# Editing a nanobody against a DjlA N-terminal domain-containing protein

The target is the co-chaperone DjlA N-terminal domain-containing protein from a Verrucomicrobiota bacterium.

Target sequence: MPSLIKKLFGKSDASAQKDGLTQPQREAIVDLLSYCMYADNFVFLAENRFITDTVAKFDWDPKIPFDQFSVRSIANARNATESQVYRDQFLASIRDRLDTAAVKGQALELCHELFLADGARSEEEDAMLQNLRKLLE

Starting nanobody, numbered sequentially along the chain: EVQLVESGGGVVQPGGSLRLSCAASGFTFSGHSMYWYRQAAGIERELIASIYIDGGTSYVDSVKGRFTISRDNSENTMYLQMNSLRAEDTGLYYCATSIIEGSNFEIVWGQGTLVTVSS

Backbone model:
């Protein structure tokens, strides 16, 4: 469990999934939010807080420290902004892990909310949301 | 060790057809999305087709309707059926996949197979 806040909600097994998600789905959502934050050149302060708050609501697997996962998720997202090959395959991996229509919809809604974290949405963010909608369908 | 081996390239006239194969080994093939890339002389590799774990596919506009990506998980093999070939399709064709261990993300390439479309 990556933070003190997550320790307060401690979950010990998969049979009690209060958030209705699996761990691969949670990881894919974090990867997608990391991608959205870096690919659109957002102010990290507001978007990073949104991601942290979102994960605080998850029943994150305590065997996978979130702080360590987040560092690698951000690194992969940065590689995806610098290489079209990385971007294409990183997004495909995310699509594969978001394996139900319900979780795909939830992930898209979280991307919408992330883009609104600073109170404004650009034409570039709208284009990205349309591309993500096509990827996840 | 993870390996991808392409085959099926060759010389063909415009309007002709080729079927490329990508034999995969060293990983659980059915658990990975697979990709075809192409590289023309002097140009960076371009993604042209994807096939996802759920069987969904995606294509770049220039090949839609002419190329079909498919996979046979029982044979650990991906295919690209290329129809109505054009001179602009000439290039080196690569298959690719990505491997995730923990959060480490790595891309694996084959050596490529050459397709030449000329009259």
């Amino acid at each position: 469990m990556p933070s003190l806040i997550k320790k307060l909600f401690g979950k010990s097994d998969a049979s009690a999934q209060k958030d209705g998600l699996t761990q691969p789905q949670r990881e894919a959502i974090v990867d997608l939010l990391s991608y959205c934050m870096y690919a659109d050149n957002f102010v990290f302060l507001a978007e990073n807080r949104f991601i942290t708050d979102t994960v605080a609501k998850f029943d994150w697997d305590p065997k996978i420290p979130f702080d360590q996962f987040s560092v690698r998720s951000i690194a992969n997202a940065r590689n995806a902004t610098e290489s079209q090959v990385y971007r294409d395959q990183f997004l495909a991996s995310i699509r594969d892990r978001l394996d139900t229509a319900a979780v795909k919809g939830q992930a898209l809604e979280l991307c919408h909310e992330l883009f609104l974290a600073d109170g404004a949405r650009s034409e570039e963010e709208d284009a990205m949301l349309q591309n993500l909608r096509k990827l996840l369908e | 060790e993870v390996q991808l081996v392409e085959s099926g390239g060759g010389v063909v006239q415009p309007g002709g057809s080729l079927r490329l194969s990508c034999a995969a080994s060293g990983f659980t093939f059915s658990g990975h999305s697979m990709y075809w890339y192409r590289q023309a002389a002097g140009i960076e590799r371009e993604l042209i087709a994807s096939i996802y774990i759920d069987g969904g596919t995606s294509y770049v506009d220039s090949v839609k309707g002419r190329f079909t990506i498919s996979r046979d998980n029982s044979e650990n093999t991906m295919y690209l059926q290329m129809n109505s070939l054009r001179a602009e399709d000439t290039g080196l064709y690569y298959c690719a996949t990505s491997i995730i261990e923990g959060s480490n993300f790595e891309i694996v390439w084959g050596q490529g197979t050459l397709v030449t479309v000329s009259s």

Every structure and binding outcome here is predicted, not measured.

## Trial 1: Ile53Arg

With Ile53Arg, affinity for the target is predicted to increase. The CDR2 isoleucine only rests against target Asp96. Arginine keeps that contact, adds hydrogen bonds involving backbone atoms and forms a salt bridge with target Asp99. A positive side chain plausibly suits this acidic patch better than a hydrocarbon. The edit is carried forward.

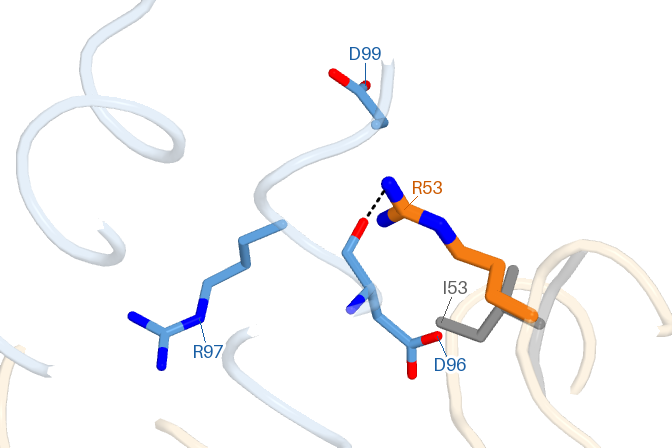
Ile53Arg, with the old side chain gray, the new one orange, and target Asp96, Arg97 and Asp99 blue. Dashes in these pictures mark polar contacts in a single prediction; the text counts only contacts that most of the models share.

## Trial 2: Ile100Leu and Gly102Asn

Ile100Leu and Gly102Asn together improve predicted affinity. In CDR3, Ile100 only grazes target Ser93 and Arg97, whereas leucine, branching farther from the backbone, settles against Arg97. Binder position 102 stays peripheral, brushing target Arg72 instead of Glu27. The packing may explain the gain, but neither edit is tested alone. Both are kept.

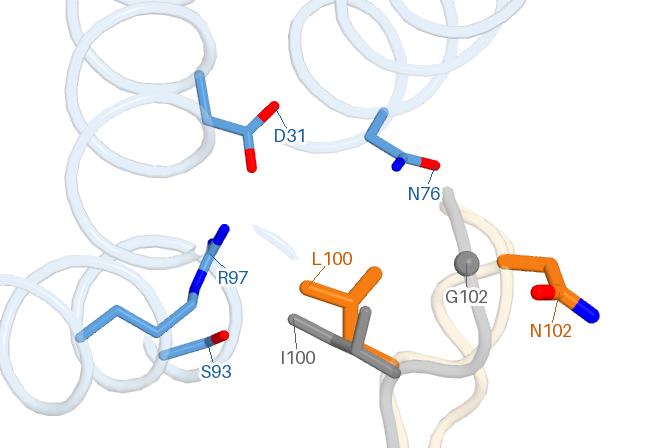
Ile100Leu and Gly102Asn beside target Asp31, Asn76, Ser93 and Arg97.

## Trial 3: Tyr35His, Tyr52Asp, Ser103Leu and Ile107Trp

According to the prediction, the variant with Tyr35His, Tyr52Asp, Ser103Leu and Ile107Trp binds far worse than the running best. It cannot be placed reliably, so only the old contacts offer clues. The two tyrosines cover target Gln89, Ala92, Arg95 and Leu135, Ser103 lies against target Phe69 and Arg72, and Ile107 meets target Val85, Tyr86 and Gln89. Shrinking the first pair while enlarging the second may spoil the fit. All four edits are dropped.

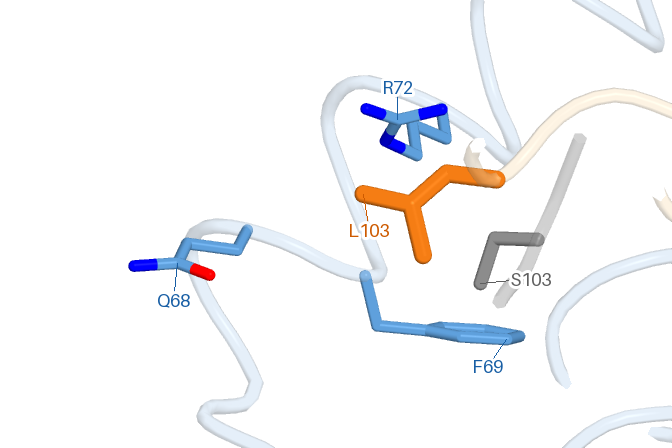
Ser103Leu laid onto the earlier pose, near target Gln68, Phe69 and Arg72.

## Trial 4: Tyr35His, Tyr52Met, Arg53Ser and Phe105Ser

With Tyr35His, Tyr52Met, Arg53Ser and Phe105Ser, affinity is expected to fall sharply. No dependable pose emerges. In the running best, Phe105 of CDR3 nestles among target Tyr86, Gln89 and Phe90, while Arg53 holds target Asp96. Serine is probably too small for either job, though the tyrosine replacements may also contribute. Nothing is kept.

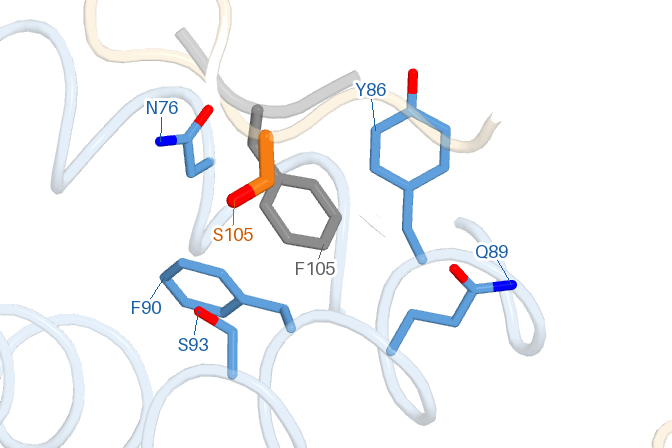
Phe105Ser laid onto the earlier pose, facing target Tyr86, Gln89, Phe90 and Ser93.

## Trial 5: Tyr52His, Ser98Met, Ser103Arg and Ile107Leu

Combining Tyr52His, Ser98Met, Ser103Arg and Ile107Leu greatly weakens predicted affinity. Arg103 gains a salt bridge to target Glu27, but the nanobody shifts. His52 loses the tyrosine's packing around target Arg95, Met98 lacks the backbone hydrogen bond to target Gln89, and Leu107 hardly reaches target Val85. Binder Ser33 also releases target Asp96. The new contacts apparently cannot repay these losses, and the running best stands.

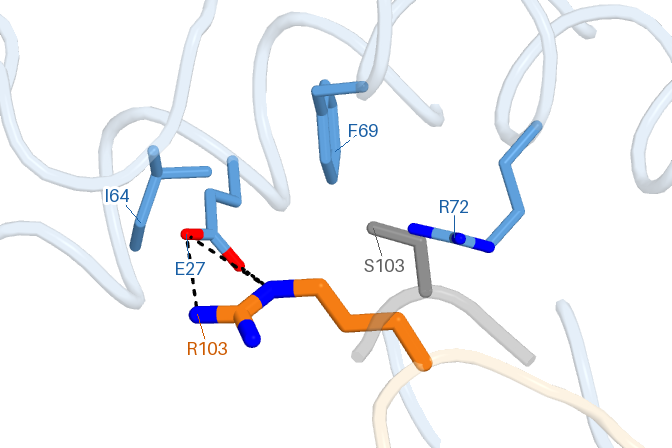
Ser103Arg among target Glu27, Ile64, Phe69 and Arg72.

## Trial 6: Tyr35His, Arg53Lys, Asp54Glu and Leu100Tyr

The variant with Tyr35His, Arg53Lys, Asp54Glu and Leu100Tyr is predicted to bind better than the running best. Much is conserved: His35 in CDR1 still meets target Gln89, Lys53 holds target Asp96, and Glu54 keeps the salt bridge to target Arg95, though not to target Lys104. Tyr100 retains the packing against target Arg97 and adds hydrogen bonds to it and to Glu27. Binder Ser98 also gains hydrogen bonds to target Gln89.

A ring with a polar tip seems well suited between two charged residues, but the credit belongs to the set. All four edits go forward.

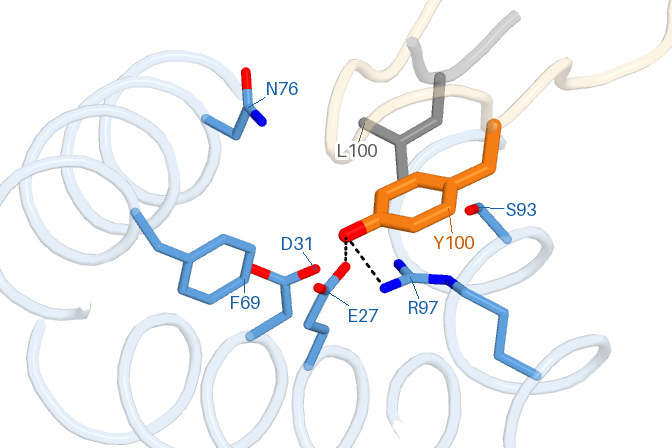
Leu100Tyr surrounded by target Glu27, Asp31, Phe69, Ser93 and Arg97.

## Trial 7: Gly31Arg and Ile99Leu

With Gly31Arg and Ile99Leu, predicted affinity stays about the same. Position 31 in CDR1 only skims target Asp96, even as arginine, and position 99 in CDR3 makes no lasting contact either way. Merely putting a positive charge near an acidic patch seems insufficient. Neither edit is retained.

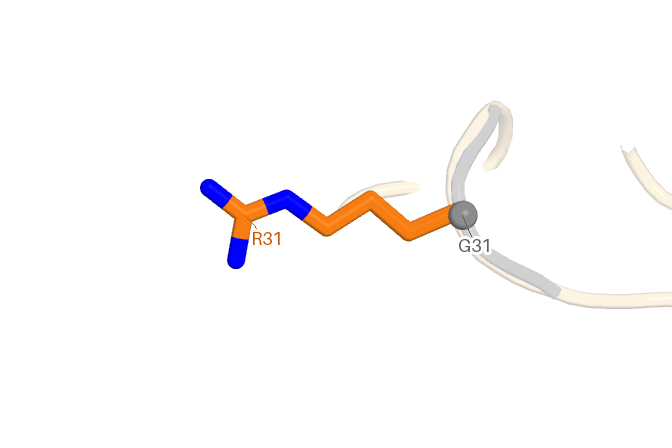
Gly31Arg, with no target residue close enough to draw.

## Trial 8: Tyr100Phe and Ser103Thr

Tyr100Phe with Ser103Thr weakens modelled affinity. Phe100 packs against target Phe69 and Arg97 but, lacking the hydroxyl, loses the hydrogen bonds to Glu27 and Arg97. Thr103 keeps touching target Phe69 while giving up the serine's bonds to target Glu27 and Arg72. This suggests that the polar contacts matter here, although the two effects cannot be separated. Both edits are discarded.

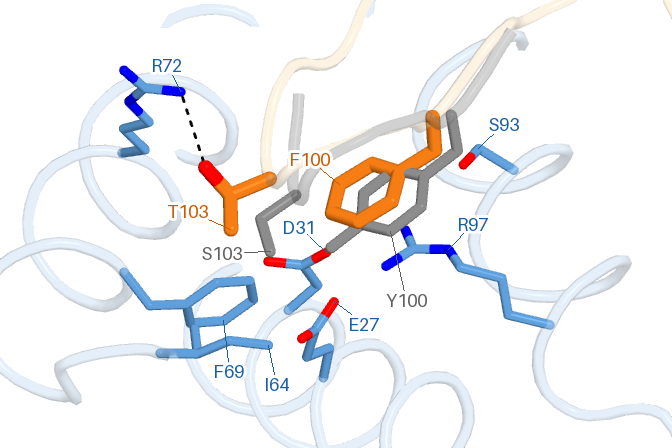
Tyr100Phe and Ser103Thr near target Glu27, Phe69, Arg72 and Arg97.

## Trial 9: Ser33Asn, Lys53His, Tyr100Trp and Phe105Trp

The prediction has the Ser33Asn, Lys53His, Tyr100Trp and Phe105Trp variant binding far worse than the running best. It docks differently. Trp105 leaves the patch around target Tyr86 and Phe90 for Pro24, Glu27 and Arg97, and Trp100 lacks the tyrosine's hydrogen bonds. Asn33 bonds to target Asp96 and Asp99, but His53 loses its hold on Asp96. The larger rings may not fit the original arrangement. The running best is unchanged.

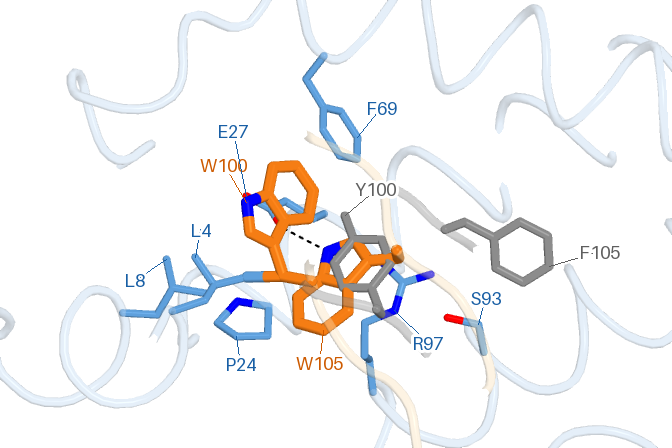
Phe105Trp and Tyr100Trp with target Pro24, Glu27, Phe69 and Arg97.

## Trial 10: His32Tyr, His35Tyr, Lys53Ile and Tyr100Leu

With His32Tyr, His35Tyr, Lys53Ile and Tyr100Leu, computed affinity drops steeply. There is no trustworthy pose. Isoleucine and leucine cannot supply the side-chain hydrogen bonds that Lys53 makes to target Asp96 and Tyr100 to target Glu27 and Arg97. Still, both appear with Tyr35 in earlier designs that dock, and His32 is only at the rim, so the contacts do not fully explain a loss this large. The edits are dropped.

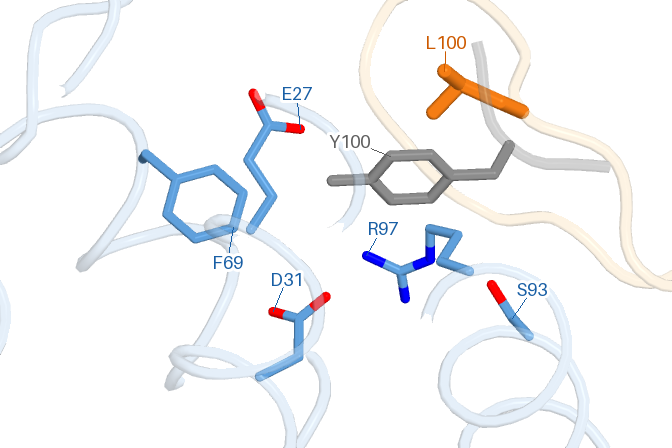
Tyr100Leu laid onto the earlier pose, beside target Glu27, Phe69 and Arg97.

## Trial 11: Ser98Phe

Ser98Phe alone severely weakens predicted affinity. This CDR3 serine sits against target Ser93 and hydrogen-bonds to both the side chain and backbone of Gln89. Phenylalanine trades those bonds for packing along target Ala92, Ser93 and Asp96, and binder Glu54 ends up near the like-charged Asp96. The site seems to need something small and polar, and serine stays.

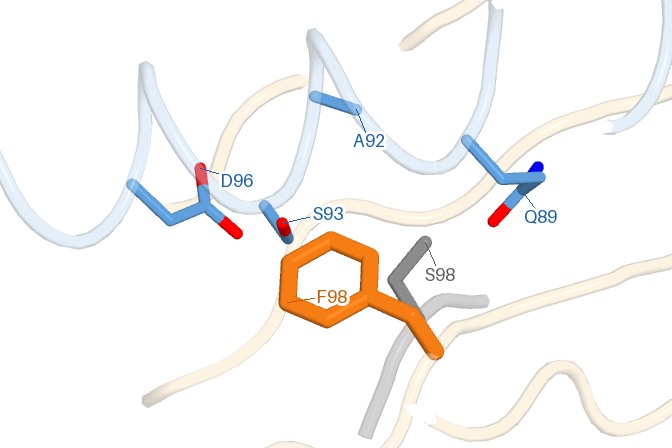
Ser98Phe against target Gln89, Ala92, Ser93 and Asp96.

## Trial 12: Ser103Gly

According to the prediction, the Ser103Gly variant binds about as well as the running best. Contacts with target Glu27, Phe69 and Arg72 give way to a backbone hydrogen bond to Asn76, and binder Ser98 loses its bonds to target Gln89. Neighbours appear to compensate: Tyr100 bonds to target Asp31, and Asn102 engages target Glu27 and Ile64. The edit is not adopted.

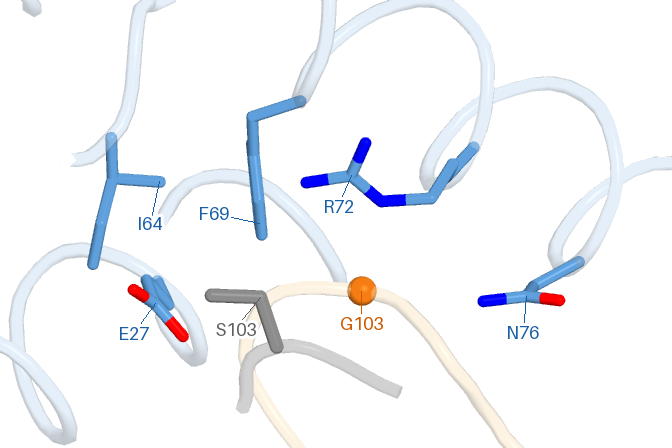
Ser103Gly near target Glu27, Ile64, Phe69, Arg72 and Asn76.

## Trial 13: Thr97Val

With Thr97Val, affinity is expected to stay roughly level. At the start of CDR3, both residues make only glancing contact with target Gln89, so exchanging a hydroxyl for a methyl probably changes little that the target encounters. Threonine remains.

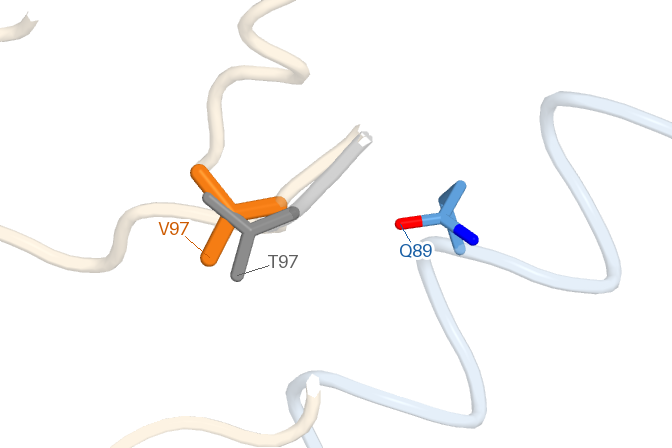
Thr97Val beside target Gln89.

## Trial 14: Glu54Trp

Glu54Trp lowers predicted affinity. Tryptophan lies against target Asp99 and Lys104 but forfeits the salt bridge to Arg95, and binder His35 comes off target Gln89. Charge pairing appears more valuable than aromatic bulk on this charged surface, and glutamate is retained.

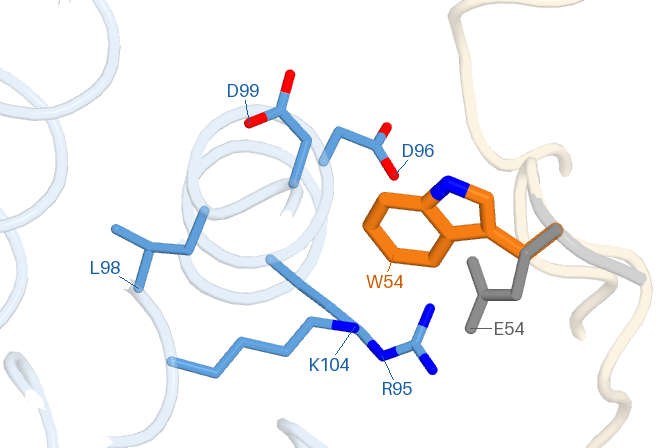
Glu54Trp with target Arg95, Asp96, Asp99 and Lys104.

## Trial 15: His32Tyr, Glu54Asp, Tyr100Leu and Asn104Tyr

The variant with His32Tyr, Glu54Asp, Tyr100Leu and Asn104Tyr is predicted to bind worse than the running best. Tyr32 remains marginal, Asp54 pairs with target Arg95 and Lys104, and binder Tyr104 gains packing against target Arg72. However, Leu100 lacks the hydrogen bonds to target Glu27 and Arg97, and binder Ser98 loses its bonds to target Gln89. These losses may outweigh the additions. None of the edits is kept.

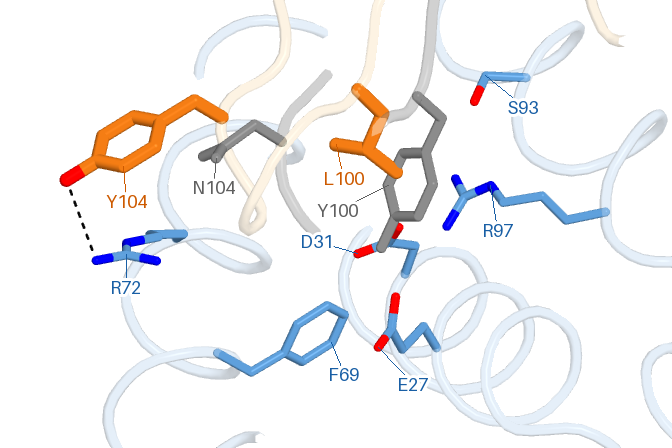
Tyr100Leu and Asn104Tyr near target Glu27, Phe69, Arg72 and Arg97.

## The final design

The best design overall comes from trial 6 and is predicted to bind far better than the start. It carries Tyr35His, Ile53Lys, Asp54Glu, Ile100Tyr and Gly102Asn, and its interface is modelled with confidence.

Final sequence: EVQLVESGGGVVQPGGSLRLSCAASGFTFSGHSMHWYRQAAGIERELIASIYKEGGTSYVDSVKGRFTISRDNSENTMYLQMNSLRAEDTGLYYCATSIYENSNFEIVWGQGTLVTVSS

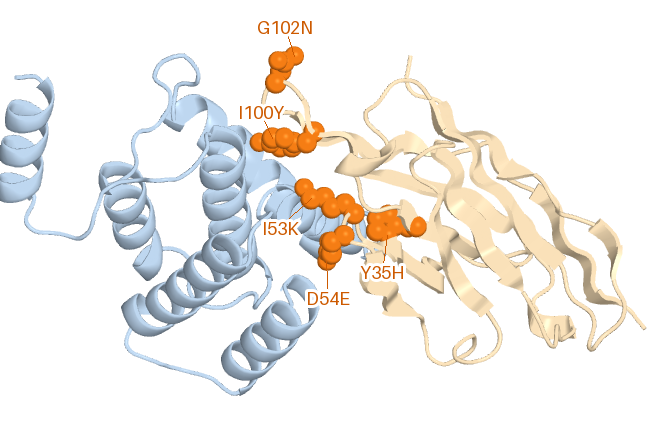
The final complex, with the target pale blue, the binder pale orange and side chains that differ from the start as orange spheres.

## What this target wants from a binder

The predictions favor a binder that covers the target's helical stretch from Val85 to Arg97. Binder Phe105 and Ile107 supply hydrophobic packing around target Tyr86 and Gln89, supported by framework Tyr37 and Trp109 on target Val85 and Leu47 on target Asp88.

Around that core, they favor matched polar groups. Single edits support a small serine at binder position 98, beside target Gln89, and an acid at 54, facing target Arg95. A long, basic side chain suits position 53, which joins binder Ser33 in holding target Asp96. Tyrosine at 100 appears to suit target Glu27 and Arg97, though that evidence comes from combined edits.

The predictions disfavor bulky aromatics at binder positions 98 and 54, and combinations that remove the Tyr100 hydroxyl or replace Tyr52, Phe105 or Ile107. The peripheral edits tried at 31, 97 and 99 offer no predicted gain.